# Mutating a nanobody against a DUF4406 domain-containing protein

The target is a DUF4406 domain-containing protein.

Target sequence: MTKLFISQPMRGRRMADIVRERKTLVADAAVALQEDEIAVLDTLFDDTDATPLALLARALGKLAEADAVIFAPGWETARGCRMEHLAAEEYGIRIVEG

Starting nanobody, numbered sequentially: QVQLQESGGGLVQAGGSLRLSCAGSGRTDSIIVTAWFRQAPGKEREFVSSIRTATGSTVYRDSVKGRFTIARDNAANAVYLQMNSLKPEDTAVYYCAAVDADEPKMYWGQGTQVTVSS

Backbone model:
């Protein structure tokens, strides 16, 4: 089972919109990887006390478990997504084009 | 829980046309992407085209752009691949696949043979 990390901007967005976008990204990843079984890594953290850097640290921990990562449109505008992208490139995690 | 049935394959001369159909049945309400793949003998299966259910947005492999057109009939729960200007290198088994967003899971048809002779 392929473990997928989803990197998407979250700031100022409703959870319903984030979840809807994740479904689209999972579908795009399934097509690109030609995998009928994908496990989406849980990166929707609900700790409202965590600093942004602490949340990034948790996300990078999940990225380390990933077989592949997909980036949402507009990821370049979000600091966290740019950090996750750099980590994926530098540590050789497969980046799926959406 | 989703079944896909391809049809429309066959033998055609180079330069000819075929229209492939992919009919979906079962619980198809959550299908958000339908795609065509193909596999020639001795080669890895490759992406051909895809279409999003809600928006109709399409993607094509570069080598088929301008020759192939994917379209969806939402009411009929069917997806079509119109293949024009066929070349011998298009010879392959063509597979329909559909992604259910809620499971999530990708479902596959059994494939239909397309053979393009010179």
């Amino acid at each position: 089972m392929t473990k997928l990390f989803i990197s998407q901007p979250m700031r100022g967005r409703r959870m319903a919109d984030i979840v809807r976008e994740r479904k689209t990204l999972v579908a795009d990843a399934a097509v690109a990887l030609q995998e009928d079984e994908i496990a989406v890594l849980d990166t929707l953290f609900d700790d409202t006390d965590a600093t942004p850097l602490a949340l990034l640290a948790r996300a990078l921990g999940k990225l380390a478990e990933a077989d592949a990562v997909i980036f949402a449109p507009g990821w370049e505008t979000a600091r966290g997504c740019r950090m996750e992208h750099l980590a994926a490139e530098e540590y050789g995690i497969r980046i799926v084009e959406g | 829980q989703v079944q896909l049935q391809e049809s429309g394959g066959g033998l055609v001369q180079a330069g000819g046309s075929l229209r492939l159909s992919c009919a979906g049945s079962g619980r198809t309400d959550s299908i958000i992407v339908t795609a065509w793949f193909r596999q020639a003998p001795g080669k890895e299966r490759e992406f051909v085209s895809s279409i999003r259910t809600a928006t109709g947005s399409t993607v094509y492999r570069d080598s088929v752009k301008g020759r192939f057109t994917i379209a969806r009939d939402n009411a009929a729960n069917a997806v079509y691949l119109q293949m024009n200007s066929l070349k011998p290198e298009d010879t392959a088994v063509y597979y329909c696949a559909a992604v259910d967003a809620d499971e999530p899971k990708m479902y596959w048809g059994q494939g239909t043979q397309v053979t393009v002779s010179s």

All structures and effects on binding are computed estimates, untested by experiment.

## Round 1: tyrosine in place of Pro104 and Met106

In the binder's CDR3, Pro104 touches target Val26, while Met106 lies across Ala30, Val31, Gln34, Glu35 and Asp36. With tyrosine at both positions, the binder is predicted to bind far more weakly than the starting design, which remains the template. No reliable pose emerges. The rings may be too bulky, though either could be responsible.

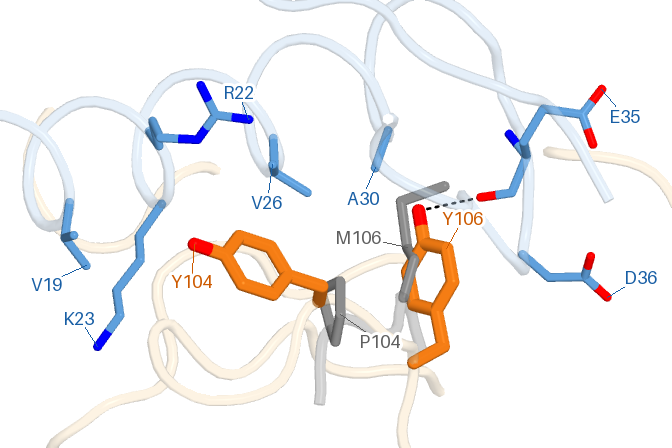
Tyr104 and Tyr106 near target Val26, Ala30 and Asp36, with old side chains gray, new ones orange and target residues blue. Here and below, any dashes link polar atoms that lie close in one sampled model; the text goes by what most predictions agree on, which may be fewer bonds.

## Round 2: phenylalanine in place of Val33, asparagine in place of Asp102

Val33, in CDR1, meets Ala27 on the target's helix, and Asp102, in CDR3, forms a salt bridge with target Lys23. With both mutations installed, the binder is expected to prove far inferior, and the template stands. Its placement is uncertain; added bulk, the lost charge or both could be the cause.

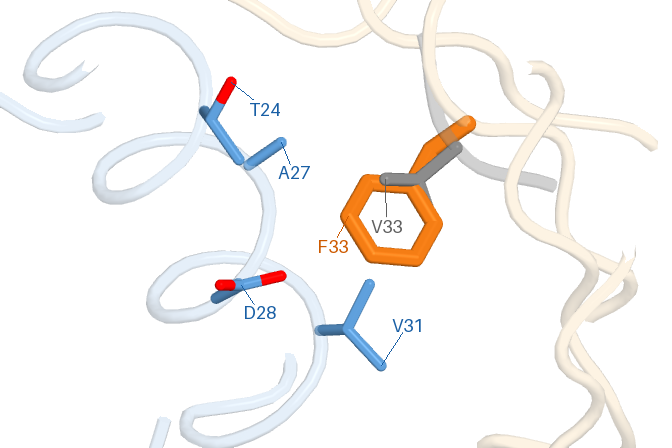
Phe33 with target Ala27, Asp28 and Val31.

## Round 3: isoleucine in place of Val99 and Ala101

In CDR3, Val99 rests against target Ala27 and Ala30, and Ala101 against Lys23. The double isoleucine variant is predicted to bind much worse and is dropped. It finds no dependable position, perhaps because the loop has little room for larger side chains.

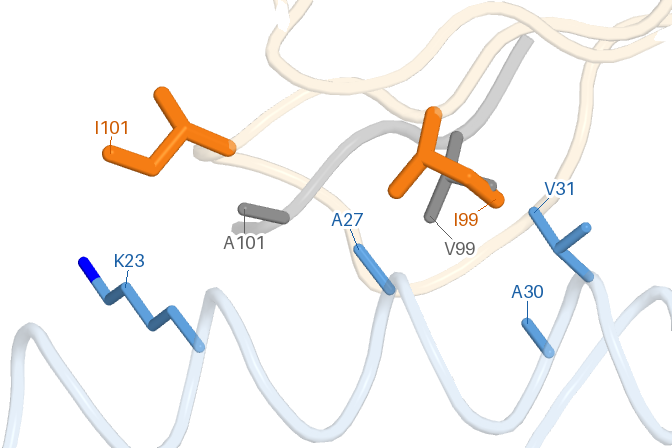
Ile99 and Ile101 with target Lys23, Ala27 and Ala30.

## Round 4: leucine in place of Val99

Leucine alone now replaces the valine facing target Ala27 and Ala30. The model says this greatly weakens the interface, so valine stays. No trustworthy pose results. Alanines let a partner approach the helix closely, and leucine's extra reach may prevent that.

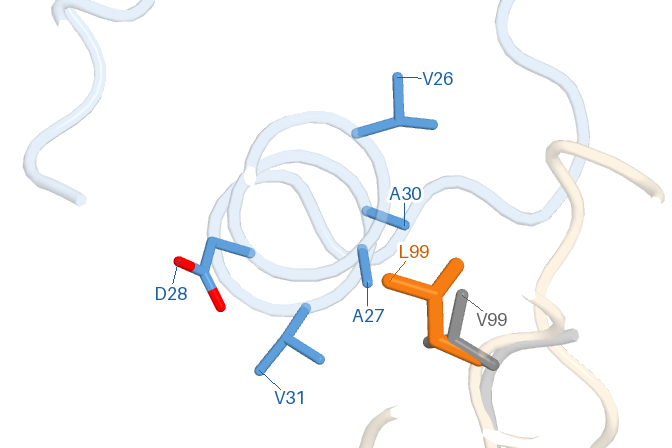
Leu99, superimposed on the template's pose, with target Ala27 and Ala30.

## Round 5: leucine in place of Ile32

Ile32, in CDR1, also contacts target Ala27. The leucine variant shows far poorer predicted binding and is set aside. The binder cannot be placed with confidence. Since the two residues are isomers, the position of the branch probably matters.

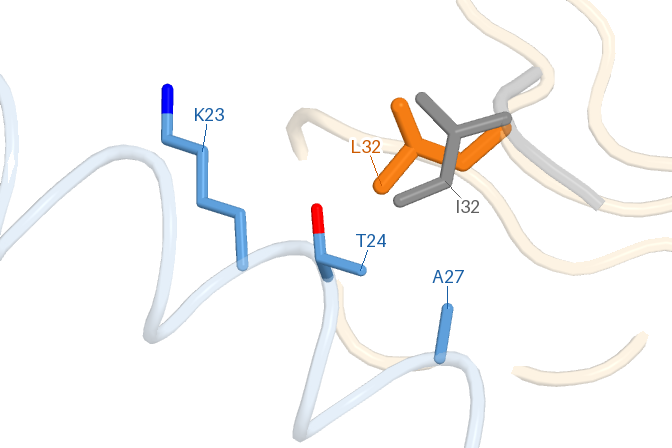
Leu32 with target Lys23, Thr24 and Ala27.

## Round 6: leucine in place of Val99, isoleucine in place of Met106

Val99 and Met106 share target Ala30, and the methionine continues past the helix into the loop at Gln34 to Asp36. Against the template, the computed outcome is strongly negative, and neither mutation is kept. The pose is unresolved. Leu99 is already damaging alone, so the effect of Ile106 remains unknown.

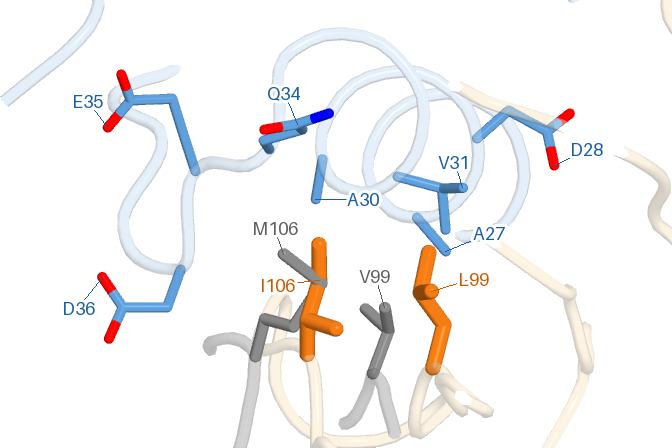
Leu99 and Ile106 with target Ala27, Ala30 and Gln34.

## Round 7: histidine in place of Val33

Histidine puts a polar ring where valine touches target Ala27. This binder is predicted to bind far more weakly, leaving the template unchanged. No convincing complex forms in the model. As with phenylalanine, a rigid ring may fit poorly against the helix.

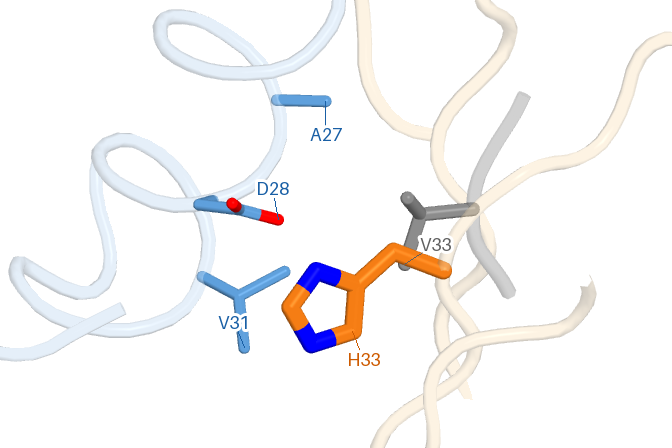
His33 with target Ala27, Asp28 and Val31.

## Round 8: lysine in place of Val33, proline in place of Ala101

Val33 touches only target Ala27, and Ala101 only Lys23. With lysine and proline installed, the binder is expected to prove superior, and it becomes the template.

Lys33 keeps the Ala27 contact, reaches Val31 and forms a salt bridge with target Asp28. Pro101 touches both Lys23 and Val26, and the binder's Pro104 gains a contact with target Ile38. Lysine's flexible hydrocarbon stem and charged tip plausibly suit a nonpolar patch bordered by an acid, while proline may steady CDR3. Their contributions cannot be separated.

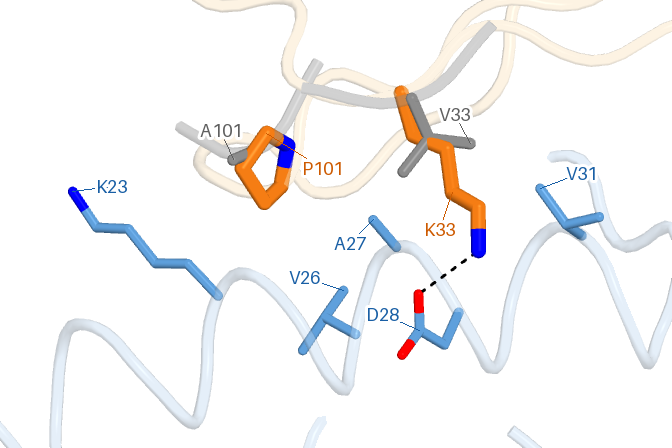
Lys33 and Pro101 with target Lys23, Val26, Ala27, Asp28 and Val31.

## Round 9: arginine in place of Met106

Met106 covers target Ala30, Val31 and the following loop, and its backbone hydrogen-bonds to that of Asp36. The arginine variant is predicted to bind much worse, so methionine stays. No reliable pose is found. Despite the nearby acids, a large charged group may be unsuited to covering alanine and valine.

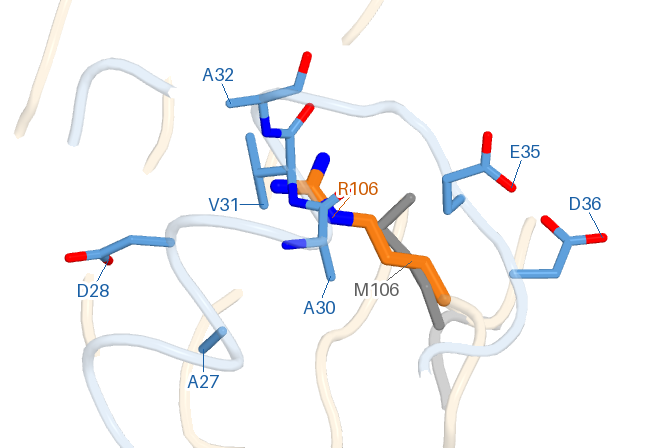
Arg106, superimposed on the template's pose, with target Ala30, Val31, Glu35 and Asp36.

## Round 10: tyrosine in place of Arg52

Arg52, in CDR2, forms a salt bridge with target Asp28. The model says tyrosine strengthens the interface, and this variant becomes the template.

Tyr52 lies against target Thr24 and Asp28 and hydrogen-bonds to the latter. With Lys33 already pairing with that acid, a second positive charge may be worth less than a ring that covers more helix while keeping a polar link.

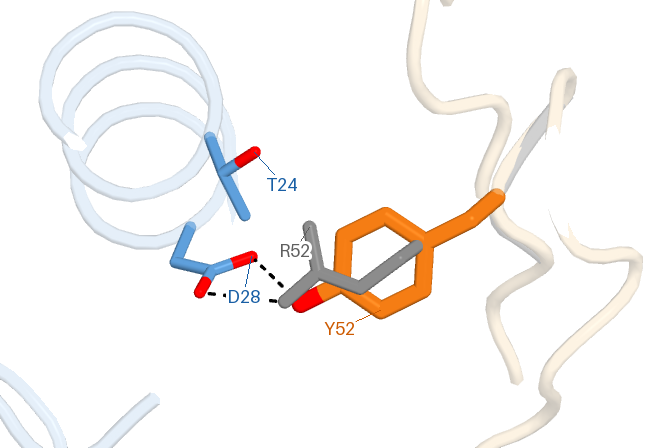
Tyr52 with target Thr24 and Asp28.

## Round 11: glutamate in place of Ala54, glycine in place of Pro104

Ala54, in CDR2, makes no lasting contact with the target, whereas Pro104 touches Val26 and Ile38. The variant shows essentially unchanged predicted binding, and the template is retained. Glu54 likewise stays clear of the target. Gly104 gives up proline's packing but forms a backbone hydrogen bond with Ile38, on a target strand, possibly an even trade.

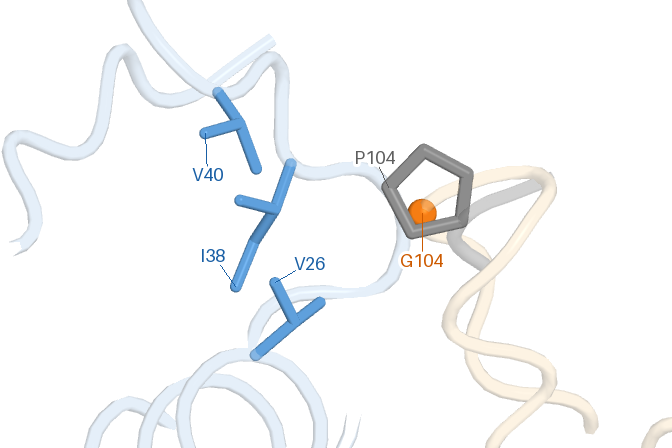
Gly104 with target Val26, Ile38 and Val40.

## Round 12: tyrosine in place of Lys33, methionine in place of Pro104

Lys33 spans target Ala27, Asp28 and Val31, and Pro104 meets Val26 and Ile38. The computed outcome of replacing both is strongly negative, and the pair is discarded. The binder's position is uncertain. Tyrosine forfeits the salt bridge and again puts a ring at position 33, but methionine could also contribute.

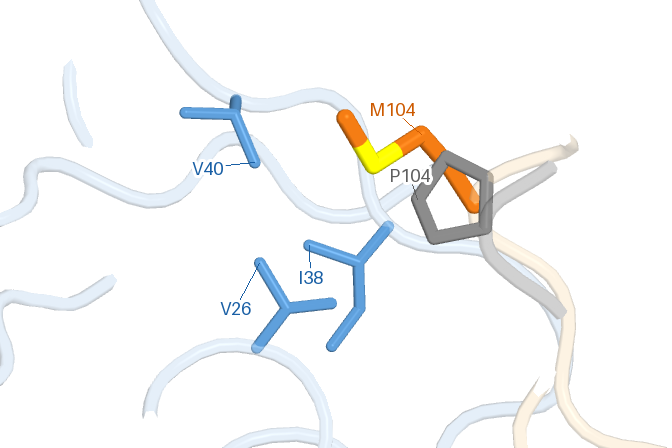
Met104 with target Val26, Ile38 and Val40.

## Round 13: leucine in place of Ile32 and Val99

In the current template, Ile32 touches target Lys23 and Ala27, and Val99 touches Ala27 and Ala30. The double leucine binder is predicted to bind far more weakly and is not kept.

Both leucines retain their predecessors' partners, but Tyr52 loses its packing against target Asp28, and Pro101 loses Val26. A changed fit around Ala27 may shift these neighbors away from the helix.

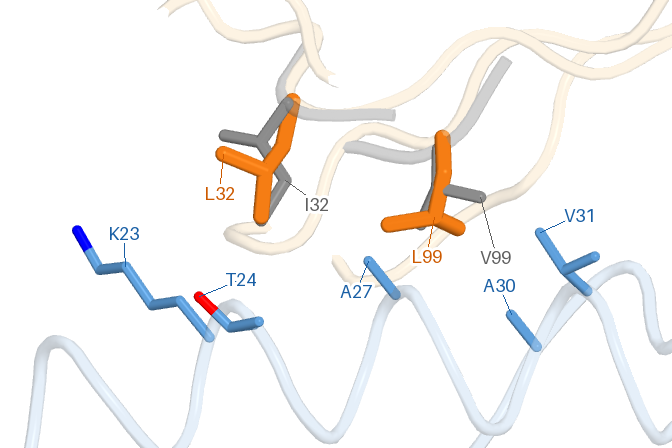
Leu32 and Leu99 with target Lys23, Ala27 and Ala30.

## Round 14: proline in place of Lys33, phenylalanine in place of Pro101

Lys33 supplies the salt bridge to target Asp28, while Pro101 rests on Lys23 and Val26. With both replaced, the binder is expected to prove far inferior, so the template holds. No dependable pose appears. Proline removes the charge and may distort CDR1, and phenylalanine may crowd the helix; either could account for the result.

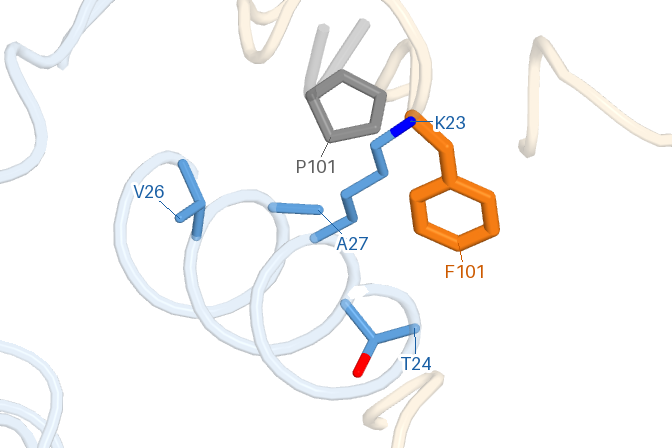
Phe101 with target Lys23, Val26 and Ala27.

## Round 15: leucine in place of Val99

The valine over target Ala27 and Ala30 is again replaced alone, now in the template carrying Lys33, Tyr52 and Pro101. This variant is predicted to bind much worse, and valine is retained.

Leu99 still touches both alanines, but Pro101 loses target Val26, as in round 13. Leucine here is thus enough to cause that loss, probably by propping CDR3 away from the helix.

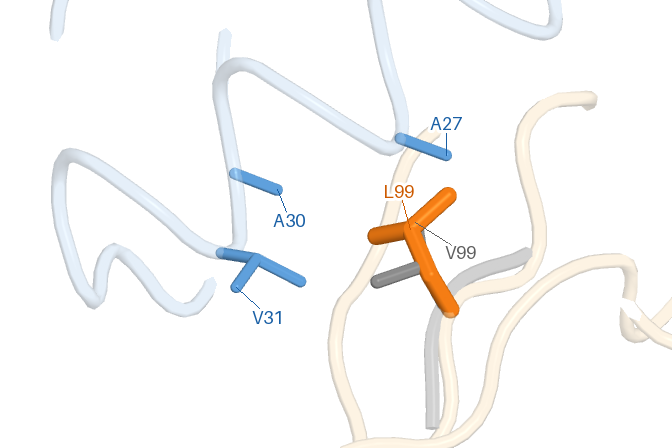
Leu99 with target Ala27, Ala30 and Val31.

## Round 16: serine in place of Asp29

The binder's Asp29, in CDR1, has no persistent partner on the target. The model says serine leaves the interface about as strong as before, and the template is unchanged. Ser29 finds no partner either, which likely explains why removing the charge matters little.

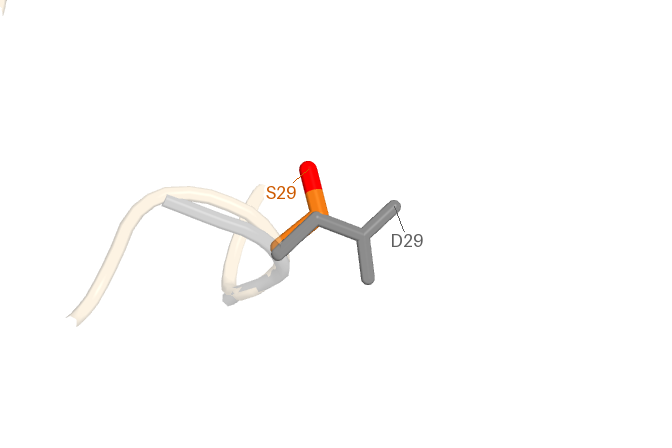
Ser29, with no target residue close enough to be drawn.

## Round 17: threonine in place of Lys33 and Tyr52

Lys33 and Tyr52 both engage target Asp28, with lysine also covering Ala27 and Val31, and tyrosine Thr24. The double threonine variant shows poorer predicted binding and is not adopted.

Thr33 only grazes Ala27 and Val31, Thr52 makes no sustained contact, and the binder's Met106 loses target Gln34. Threonine appears too short to reach Asp28 from either position.

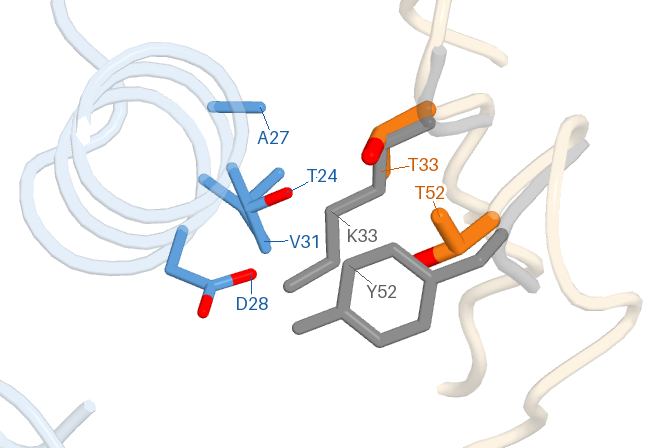
Thr33 and Thr52 with target Thr24, Ala27, Asp28 and Val31.

## The final design

The best design is the template from round 10, with lysine in place of Val33, tyrosine in place of Arg52 and proline in place of Ala101. It is predicted to bind far better than the starting nanobody, through a confidently modeled interface.

Final sequence: QVQLQESGGGLVQAGGSLRLSCAGSGRTDSIIKTAWFRQAPGKEREFVSSIYTATGSTVYRDSVKGRFTIARDNAANAVYLQMNSLKPEDTAVYYCAAVDPDEPKMYWGQGTQVTVSS

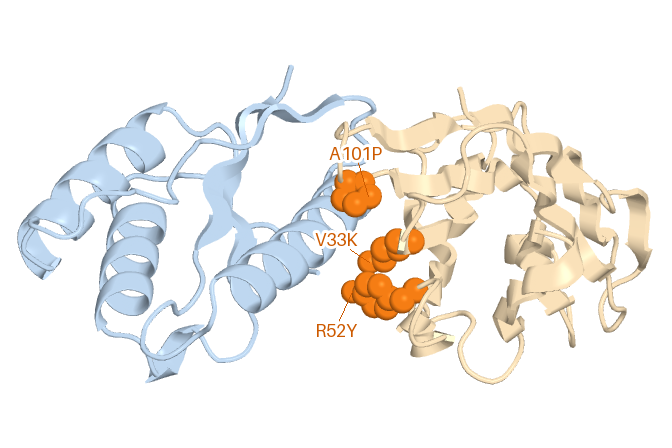
The final complex, with the target pale blue, the binder pale orange and the mutated side chains as orange spheres.

## What this target wants from a binder

The predictions favor a close, mostly nonpolar fit along the target helix from Lys23 to Val31. The binder's Ile32 and Val99 flank target Ala27, and both positions prefer their β-branched residues to leucine. Pro101 and Pro104 cover target Val26, although glycine, hydrogen-bonding through its backbone to Ile38, appears tolerable at 104.

Polar contacts border this patch. Target Asp28 is best served by the long, flexible, positive Lys33 together with the ring and hydroxyl of Tyr52, while target Lys23 pairs with the binder's Asp102.

At the helix's far end, flexible, uncharged Met106 extends into the target loop. The framework contributes too, though it was never varied: Ala35, Phe37 and Phe47 surround target Val31, Arg45 hydrogen-bonds to Gln34, and Trp108 to Asp36.

The predictions argue against leucine at 32 or 99, histidine at 33 and arginine at 106. Evidence from paired mutations also discourages other rings at 33, bulky residues at 101 or 104, and shortening 33 and 52 together. The mutations tried at 29 and 54, away from the interface, offer no apparent gain.